A binder to this site on cytochrome b5 from Flammeovirga faces a mixed chemical problem. Methionines, histidines and other aromatic and aliphatic side chains lie close to both acidic and basic groups, so an antibody must cover nonpolar surface without leaving polar atoms buried and unpaired. The structures and binding outcomes described here are all computed rather than measured.

The target sequence is: MEKITRSQLSLRNGQDKEEIWVAFEGKVYDMSNSRLWKNGKHYEHWAGQDLTPEMKDAPHTAFVFDKFDPIGELVD

The starting antibody Fv is: VH: EVQLVESGGGLVQPGGSLRLSCAASGFDLLDYAIHWVRQAPGKGLEWVAYINTYFDITSYADSVKGRFTISADTSKNTAYLQMNSLRAEDTAVYYCAREPISMFAPHAYRLDYWGQGTLVTVSS VL: DIQMTQSPSSLSASVGDRVTITCRASQSISNYLAWYQQKPGKAPKLLIYSASRLQSGVPSRFSGSRSGTDFTLTISSLQPEDFATYYCQQFVSPFIYTFGQGTKVEIK

Predicted complex (target, then binder):
């Protein structure tokens, strides 16, 4: 699995680069075709970040990522 | 203007079938999950079924599993509840309601708009 | 399944009263609880979500709180239009979204 640094992730926020990537529990996911992440934003949260703390309380979060293959592992 | 309009209710004999429709306007079913909630005359609210077309999830109350099927046609912006093997205890007003789809808990987990309901009466 | 127990089943109150309705979950549901108001012959209306967040357009006299598995809906000063039946609903995985049995608020 490809290794993705926090620097690489941070550019994929739909603004600096067109890609919209989000990290959750050590994995990186491509949300570029997601209806939820319009222009790199979903509610008050920007893509290009590790959003594990913000997402882990949502009961359906595990099922959300069941539909996606991670594109890499988040590393420092 | 957000609207949800239920239709397809009526009188049916036990063992019969009905299909309810929930026509949505003013929003996209790809952005909102749909619930069916029923209320028997003089009784409380009972959750029946759920469909989330974005996460590809459906779920059902135990009382209707195997008899009811929820579905959606996103091109018509309409959800459906197919009700088979109907019983007298299925007699109720059936509401559809929407839930915002979100990856973040504070912004989901609410039924923020409801239709007016459609009455289903199961009687001989 | 998660059971939601509302209390009281009904209450009588006067305009201006402070009204408190509780909903107890049979297990932890975090903040995943909504409150609804329903008037006779009408669809339910959302008041509170995420235990304490006020839905847009709902008067500020409505508030919600949580203590463990106990959830409270409070109407700080009851108005004539608040005589209705109130329901809680939980939103916990695996996608079973049960309601409490309801609390009817009647004119004293």
């Amino acid at each position: 699995m490809e290794k993705i640094t926090r620097s690489q992730l941070s550019l994929r926020n739909g603004q600096d680069k067109e890609e919209i990537w989000v990290a959750f529990e050590g994995k990186v996911y491509d949300m570029s075709n997601s209806r939820l992440w319009k222009n790199g934003k979903h509610y008050e949260h920007w893509a290009g970040q590790d959003l594990t703390p913000e997402m882990k309380d949502a009961p359906h979060t595990a099922f959300v990522f069941d539909k996606f293959d991670p594109i890499g592992e988040l590393v420092d | 203007e957000v609207q949800l309009v239920e239709s397809g209710g009526g009188l049916v004999q036990p063992g019969g079938s009905l299909r309810l429709s929930c026509a949505a306007s003013g929003f996209d079913l790809l952005d909102y999950a749909i619930h069916w909630v029923r209320q028997a005359p003089g009784k409380g609210l009972e959750w029946v079924a759920y469909i989330n077309t974005y996460f590809d999830i459906t779920s059902y109350a135990d009382s209707v599993k195997g008899r009811f099927t929820i579905s959606a046609d996103t091109s018509k912006n309409t959800a459906y509840l197919q009700m088979n093997s109907l019983r007298a205890e299925d007699t109720a007003v059936y509401y559809c309601a929407r839930e915002p789809i979100s990856m973040f808990a504070p912004h989901a987990y609410r039924l923020d708009y409801w239709g007016q309901g459609t009455l289903v009466t199961v009687s001989s | 399944d998660i059971q939601m127990t509302q209390s009281p089943s009904s209450l009588s109150a006067s305009v201006g009263d402070r009204v408190t309705i509780t909903c107890r979950a049979s297990q932890s549901i975090s903040n995943y609880l909504a409150w609804y108001q329903q008037k006779p012959g009408k669809a339910p209306k959302l008041l509170i979500y995420s235990a304490s967040r006020l839905q847009s357009g709902v008067p500020s006299r409505f508030s919600g709180s949580r203590s463990g598995t106990d959830f409270t809906l409070t109407i700080s000063s009851l108005q004539p239009e608040d005589f209705a039946t109130y329901y809680c609903q939980q939103f916990v995985s695996p996608f079973i979204y049960t309601f409490g049995q309801g609390t009817k608020v009647e004119i004293k």

Binder residues are marked HC for the heavy chain or LC for the light chain, and unmarked residues belong to the target. Numbering is sequential along each chain.

Round 1 makes the mutation HC Y54→E in CDR-H2, where the tyrosine hydrogen-bonds to S34 and rests against L36. By the model, the variant is far more likely to bind, and it becomes the working design. Glutamate keeps both interactions and adds a hydrogen bond to the R35 backbone. Elsewhere, HC F55 reaches L36 and F68, and HC M103 gains a backbone bond to T61, although hydrogen bonds to H60 are lost. A carboxylate probably suits this polar, basic edge better than a bulky phenol does.

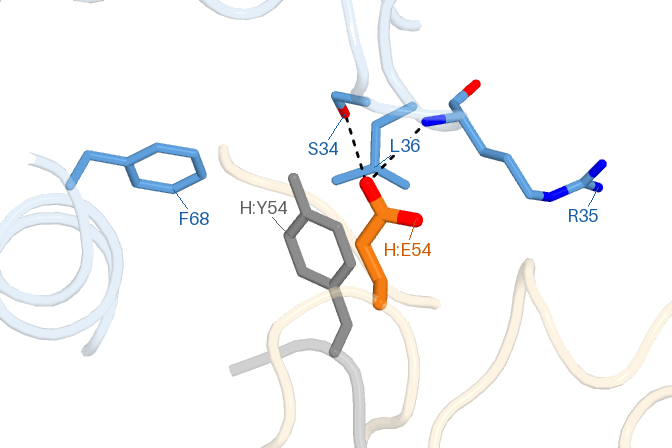
HC Y54→E is shown with the old side chain in gray, the new one in orange, and target residues S34, R35, L36 and F68 in blue. Here and below, any dashes link polar atoms that lie close in one sampled model; only those that persist from model to model count as bonds in the text.

Round 2 combines HC L30→G in CDR-H1 with HC I101→L in CDR-H3. The original residues touch R35 and L36, respectively. Binding is predicted to be more likely, and both mutations are carried forward. Glycine only grazes R35, the new leucine still meets L36, and HC E54 settles against S34. These small shifts do not clearly explain the gain or assign it to either mutation.

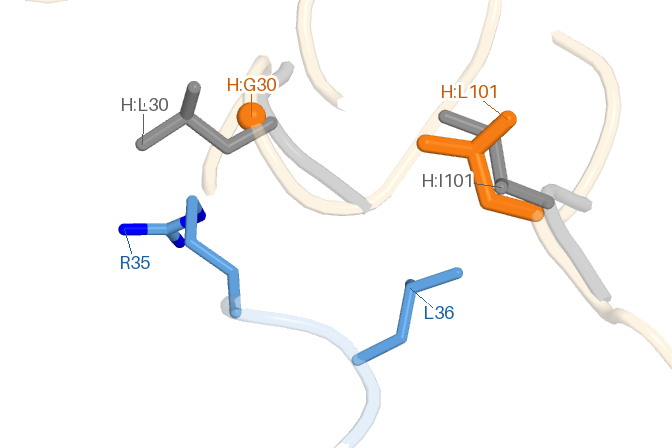
HC L30→G and HC I101→L are shown with target R35 and L36.

In round 3, HC Y109→D replaces a CDR-H3 tyrosine that covers A58, P59 and H60 and hydrogen-bonds to the H60 backbone. The model finds this variant less likely to bind. Aspartate makes no lasting contact, and LC V92 leaves P59. A short, charged side chain seems a poor substitute for a ring along this loop.

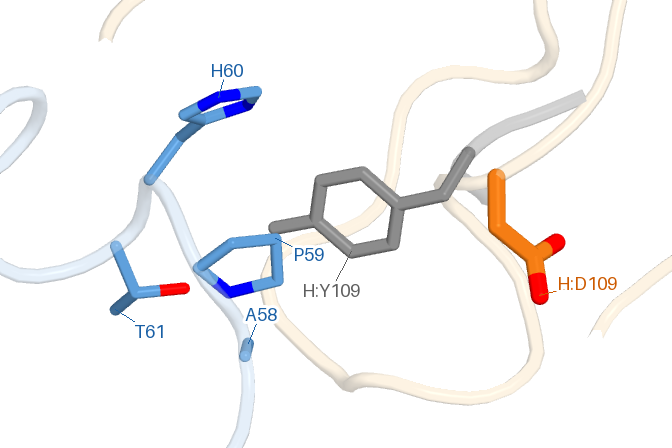
HC Y109→D is shown with target A58, P59, H60 and T61.

Round 4 pairs HC S102→A in CDR-H3 with LC Y97→N in CDR-L3. The serine lies against Y43 and the tyrosine against H60. Predicted binding becomes far less likely. Alanine retains Y43, whereas asparagine has no stable partner. Losing the ring at H60 is a plausible cause, but the mutations are not tested separately.

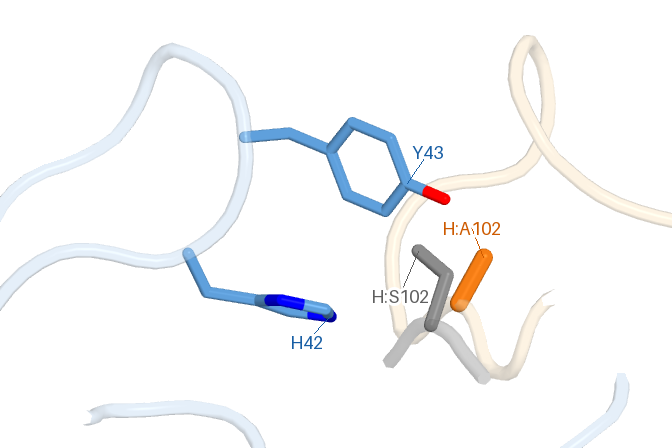
HC S102→A is shown with target H42 and Y43.

Round 5 introduces HC F104→L in CDR-H3, where phenylalanine sits among W37, H42, H45, E54 and M55. The result is less likely to bind, by the model. Leucine keeps most of these neighbours but trades W37 for Y43, while HC M103 loses M55. The pocket may be filled better by a flat ring than by a smaller, branched chain.

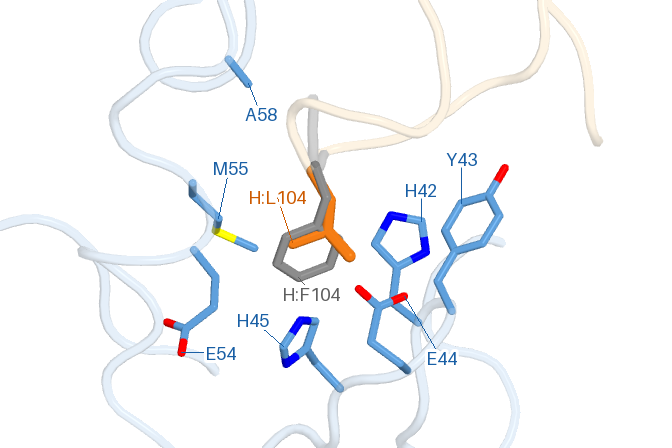
HC F104→L is shown with target H42, Y43, H45, E54 and M55.

Round 6 joins HC G30→D, at the fringe of R35, to HC F104→Y, in the same pocket beside W37. The model rates binding far less likely. Aspartate forms a salt bridge with R35, but HC D31 loses its own, so one ion pair merely replaces another. Tyrosine, like leucine, contacts Y43 instead of W37. Its hydroxyl may be hard to accommodate, though either mutation could be responsible.

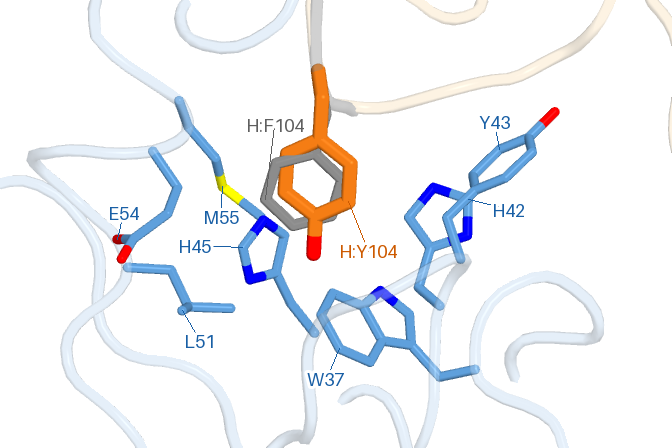
HC F104→Y is shown with target W37, H42, Y43, H45, E54 and M55.

Round 7 makes HC F55→W in CDR-H2 and HC P106→S in CDR-H3. The phenylalanine touches M31, L36, V64 and F68, while the proline has no persistent contact. This design is predicted to be more likely to bind and becomes the working design. Tryptophan keeps all but M31, and serine remains unengaged. HC L101 gains a backbone hydrogen bond to Y43, while HC Y109 releases A58 and H60. The larger ring may cover the hydrophobic patch better, or removing proline may let the loop relax.

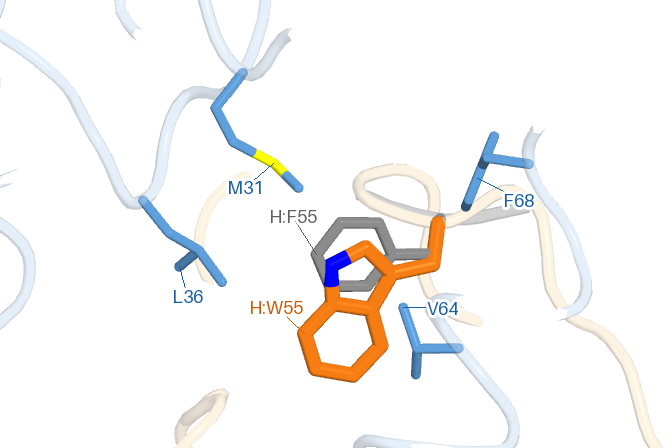
HC F55→W is shown with target M31, L36, V64 and F68.

In round 8, HC E54→Y restores tyrosine in place of the glutamate that touches L36 and hydrogen-bonds to S34 and the R35 backbone. By the model, binding is far less likely. Tyrosine still bonds to S34 and touches R35 and L36, but the bond to the R35 backbone disappears, as does that between HC M103 and T61. This mirrors round 1 and supports a preference for the carboxylate.

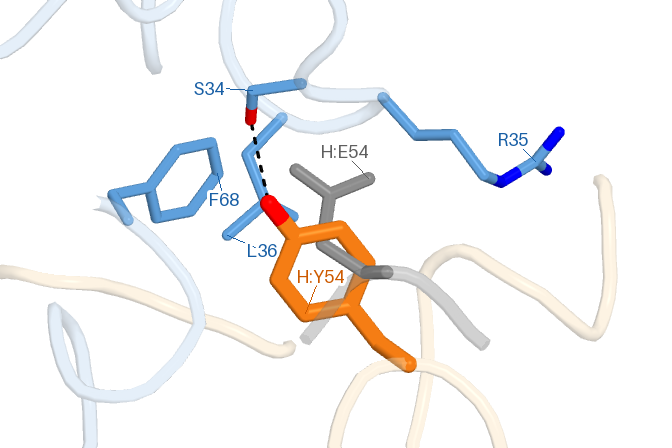
HC E54→Y is shown with target S34, R35, L36 and F68.

Round 9 tests HC G30→I with HC A105→P in CDR-H3. The glycine only brushes R35, and the alanine is similarly peripheral to E54, D57 and A58. The pair is computed to be far less likely to bind. Isoleucine now meets R35 and proline meets A58, but the backbone bonds from HC L101 to Y43 and from HC M103 to H42 are lost. Proline may distort the loop, although a cost from isoleucine cannot be excluded.

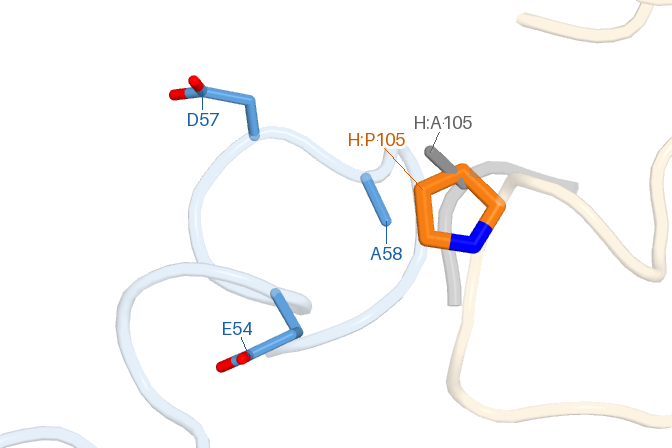
HC A105→P is shown with target E54, D57 and A58.

Round 10 applies HC F104→N to the ring surrounded by W37, H42, H45, E54 and M55. The variant is far less likely to bind, by the model. No reliable arrangement of the complex emerges, so new contacts cannot be assigned. A small polar amide presumably cannot replace the ring's nonpolar surface.

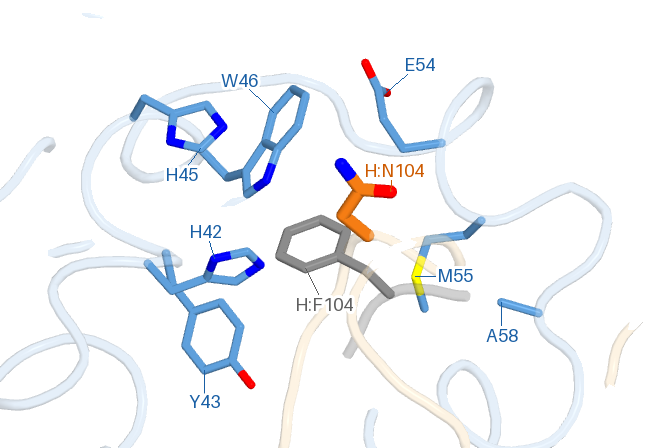
HC F104→N is shown with target H42, Y43, H45, E54 and M55.

Round 11 combines HC S102→G, at the contact with Y43, and HC F104→R, at the contacts with W37 and its pocket neighbours. Predicted binding is again far less likely, and the antibody's placement is uncertain. Arginine probably fits the pocket poorly despite the nearby E54, and glycine may also loosen the loop.

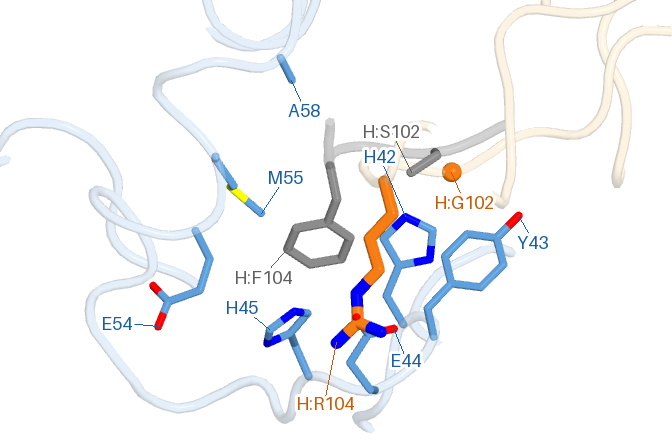
HC S102→G and HC F104→R are overlaid on the earlier design's pose, with target H42, Y43, H45, E54 and M55.

In round 12, LC F95→Q replaces a CDR-L3 ring that lies against H60 and F63. The model makes this design far less likely to bind. Glutamine retains only F63, and LC S93 loses its backbone hydrogen bond to H60. The phenylalanine appears both to cover the histidine and to help position the neighbouring backbone.

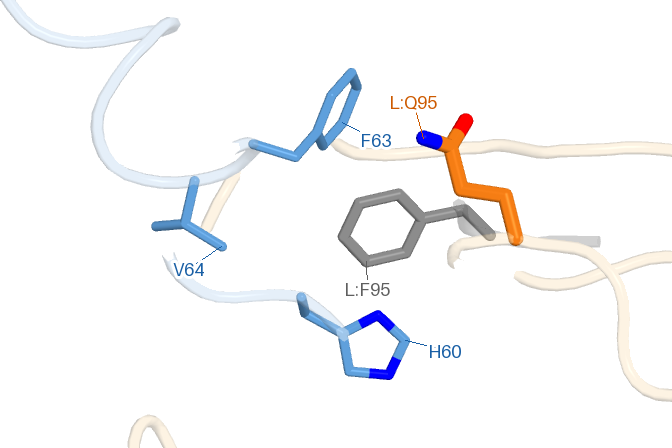
LC F95→Q is shown with target H60, F63 and V64.

Round 13 couples HC E54→Y, at S34, R35 and L36, with HC M103→F in CDR-H3. The methionine contacts W37, H42, M55, T61 and F65, with backbone bonds to H42 and T61. Binding is modelled as far less likely. Phenylalanine adds M31, L36 and V64 and exchanges the T61 bond for one to H60. Tyrosine gains a backbone bond to K67 but loses R35. Since that reversion is strongly unfavourable alone, the effect of phenylalanine remains unresolved.

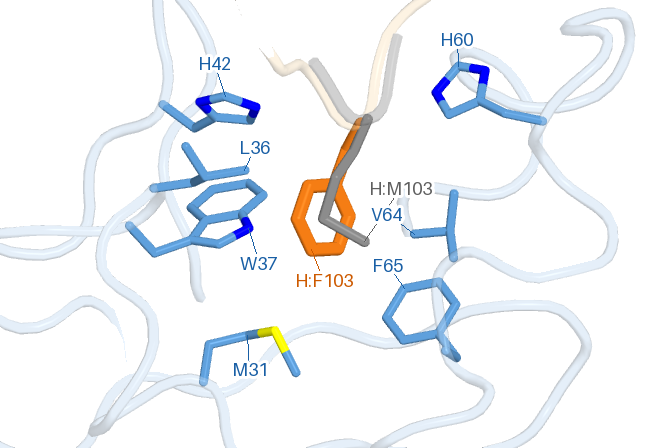
HC M103→F is shown with target M31, L36, W37, H42, H60, V64 and F65.

Round 14 makes LC V92→S and LC F95→E in CDR-L3. The valine's backbone bonds to H60, and the phenylalanine touches H60 and F63. The variant is less likely to bind, by the model. Serine only skims P59 and H60, and glutamate keeps F63 alone. Poorer light-chain contact with H60 is the likely cost, perhaps softened by HC Y109 returning to that histidine.

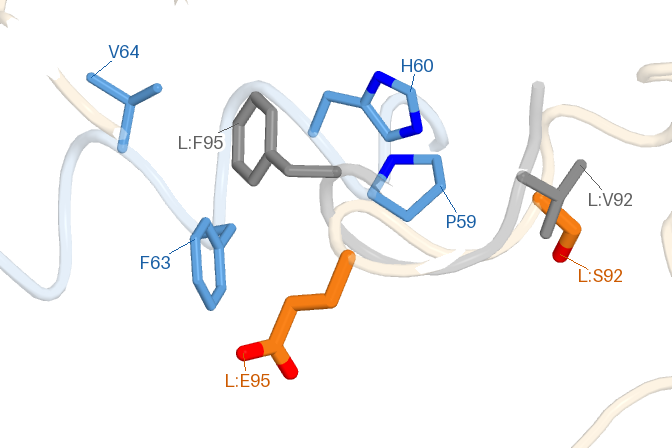
LC V92→S and LC F95→E are shown with target P59, H60, F63 and V64.

Round 15 pairs HC E54→Y, beside S34, R35 and L36, with HC L101→V, where leucine touches L36 and bonds through its backbone to Y43. The prediction is that binding is far less likely. Valine keeps L36 but loses the Y43 bond, tyrosine again trades the R35 bond for one to K67, and HC W55 leaves L36. The missing glutamate could account for the decline, so valine cannot be judged independently.

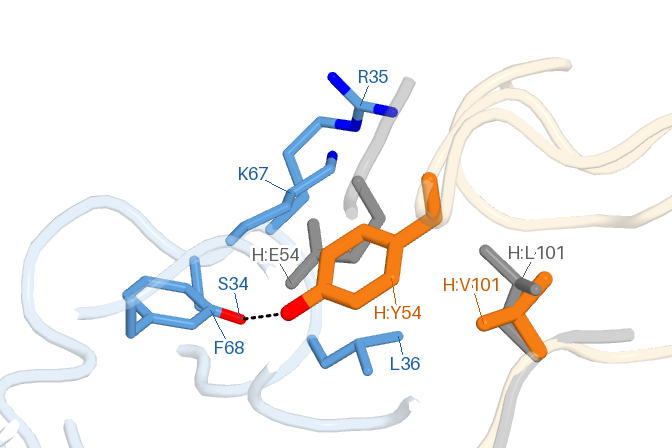
HC E54→Y and HC L101→V are shown with target S34, R35, L36, K67 and F68.

In round 16, HC I57→L alters a CDR-H2 residue resting on K67. By the model, the variant is about as likely to bind, and the working design is unchanged. Leucine keeps K67 and adds F63, which suggests that either aliphatic shape serves here.

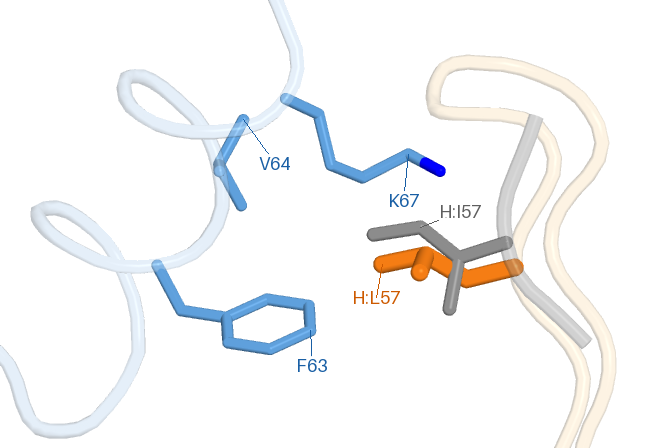
HC I57→L is shown with target F63, V64 and K67.

The best design overall is that of round 7, which carries HC L30→G, HC Y54→E, HC F55→W, HC I101→L and HC P106→S. Its interface is confidently predicted, and the model finds it far more likely to bind than the starting Fv.

Its sequence is: VH: EVQLVESGGGLVQPGGSLRLSCAASGFDLGDYAIHWVRQAPGKGLEWVAYINTEWDITSYADSVKGRFTISADTSKNTAYLQMNSLRAEDTAVYYCAREPLSMFASHAYRLDYWGQGTLVTVSS VL: DIQMTQSPSSLSASVGDRVTITCRASQSISNYLAWYQQKPGKAPKLLIYSASRLQSGVPSRFSGSRSGTDFTLTISSLQPEDFATYYCQQFVSPFIYTFGQGTKVEIK

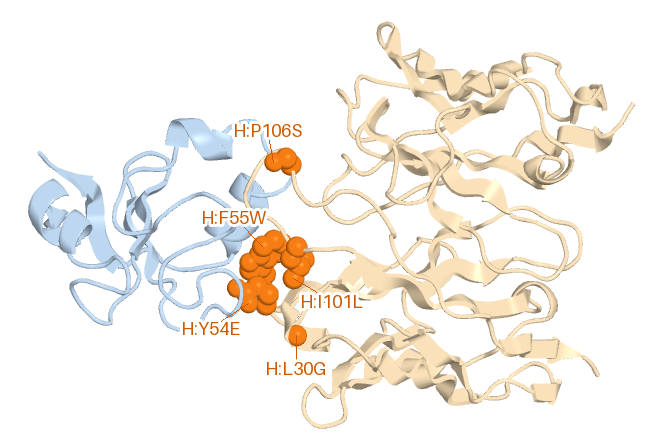
The whole final complex is shown with the target in pale blue, the binder in pale orange, and side chains that differ from the start as orange spheres.

The predictions favour a nonpolar centre with well-matched polar edges. At the centre, HC M103 and HC F104 engage W37, H42 and M55, and phenylalanine is preferred at HC 104 over smaller or more polar alternatives. Beside them, HC W55 and HC L101 supply hydrophobic cover around L36, although each enters with a partner mutation. At the basic edge, the best-supported choice is glutamate at HC 54, bonded to S34 and the R35 backbone, while HC D28 and HC D31 pair with the arginine's charge. Around P59 and H60, the predictions favour aromatic side chains at HC 109, LC 95 and, less certainly, LC 97, together with hydrogen bonds from the CDR-L3 backbone.

They argue against tyrosine at HC 54, against replacing the interfacial rings with amides or charged groups, and tentatively against proline at HC 105. Added side-chain contacts appear to offer little when they come at the expense of existing salt bridges or the backbone bonds to H42 and Y43.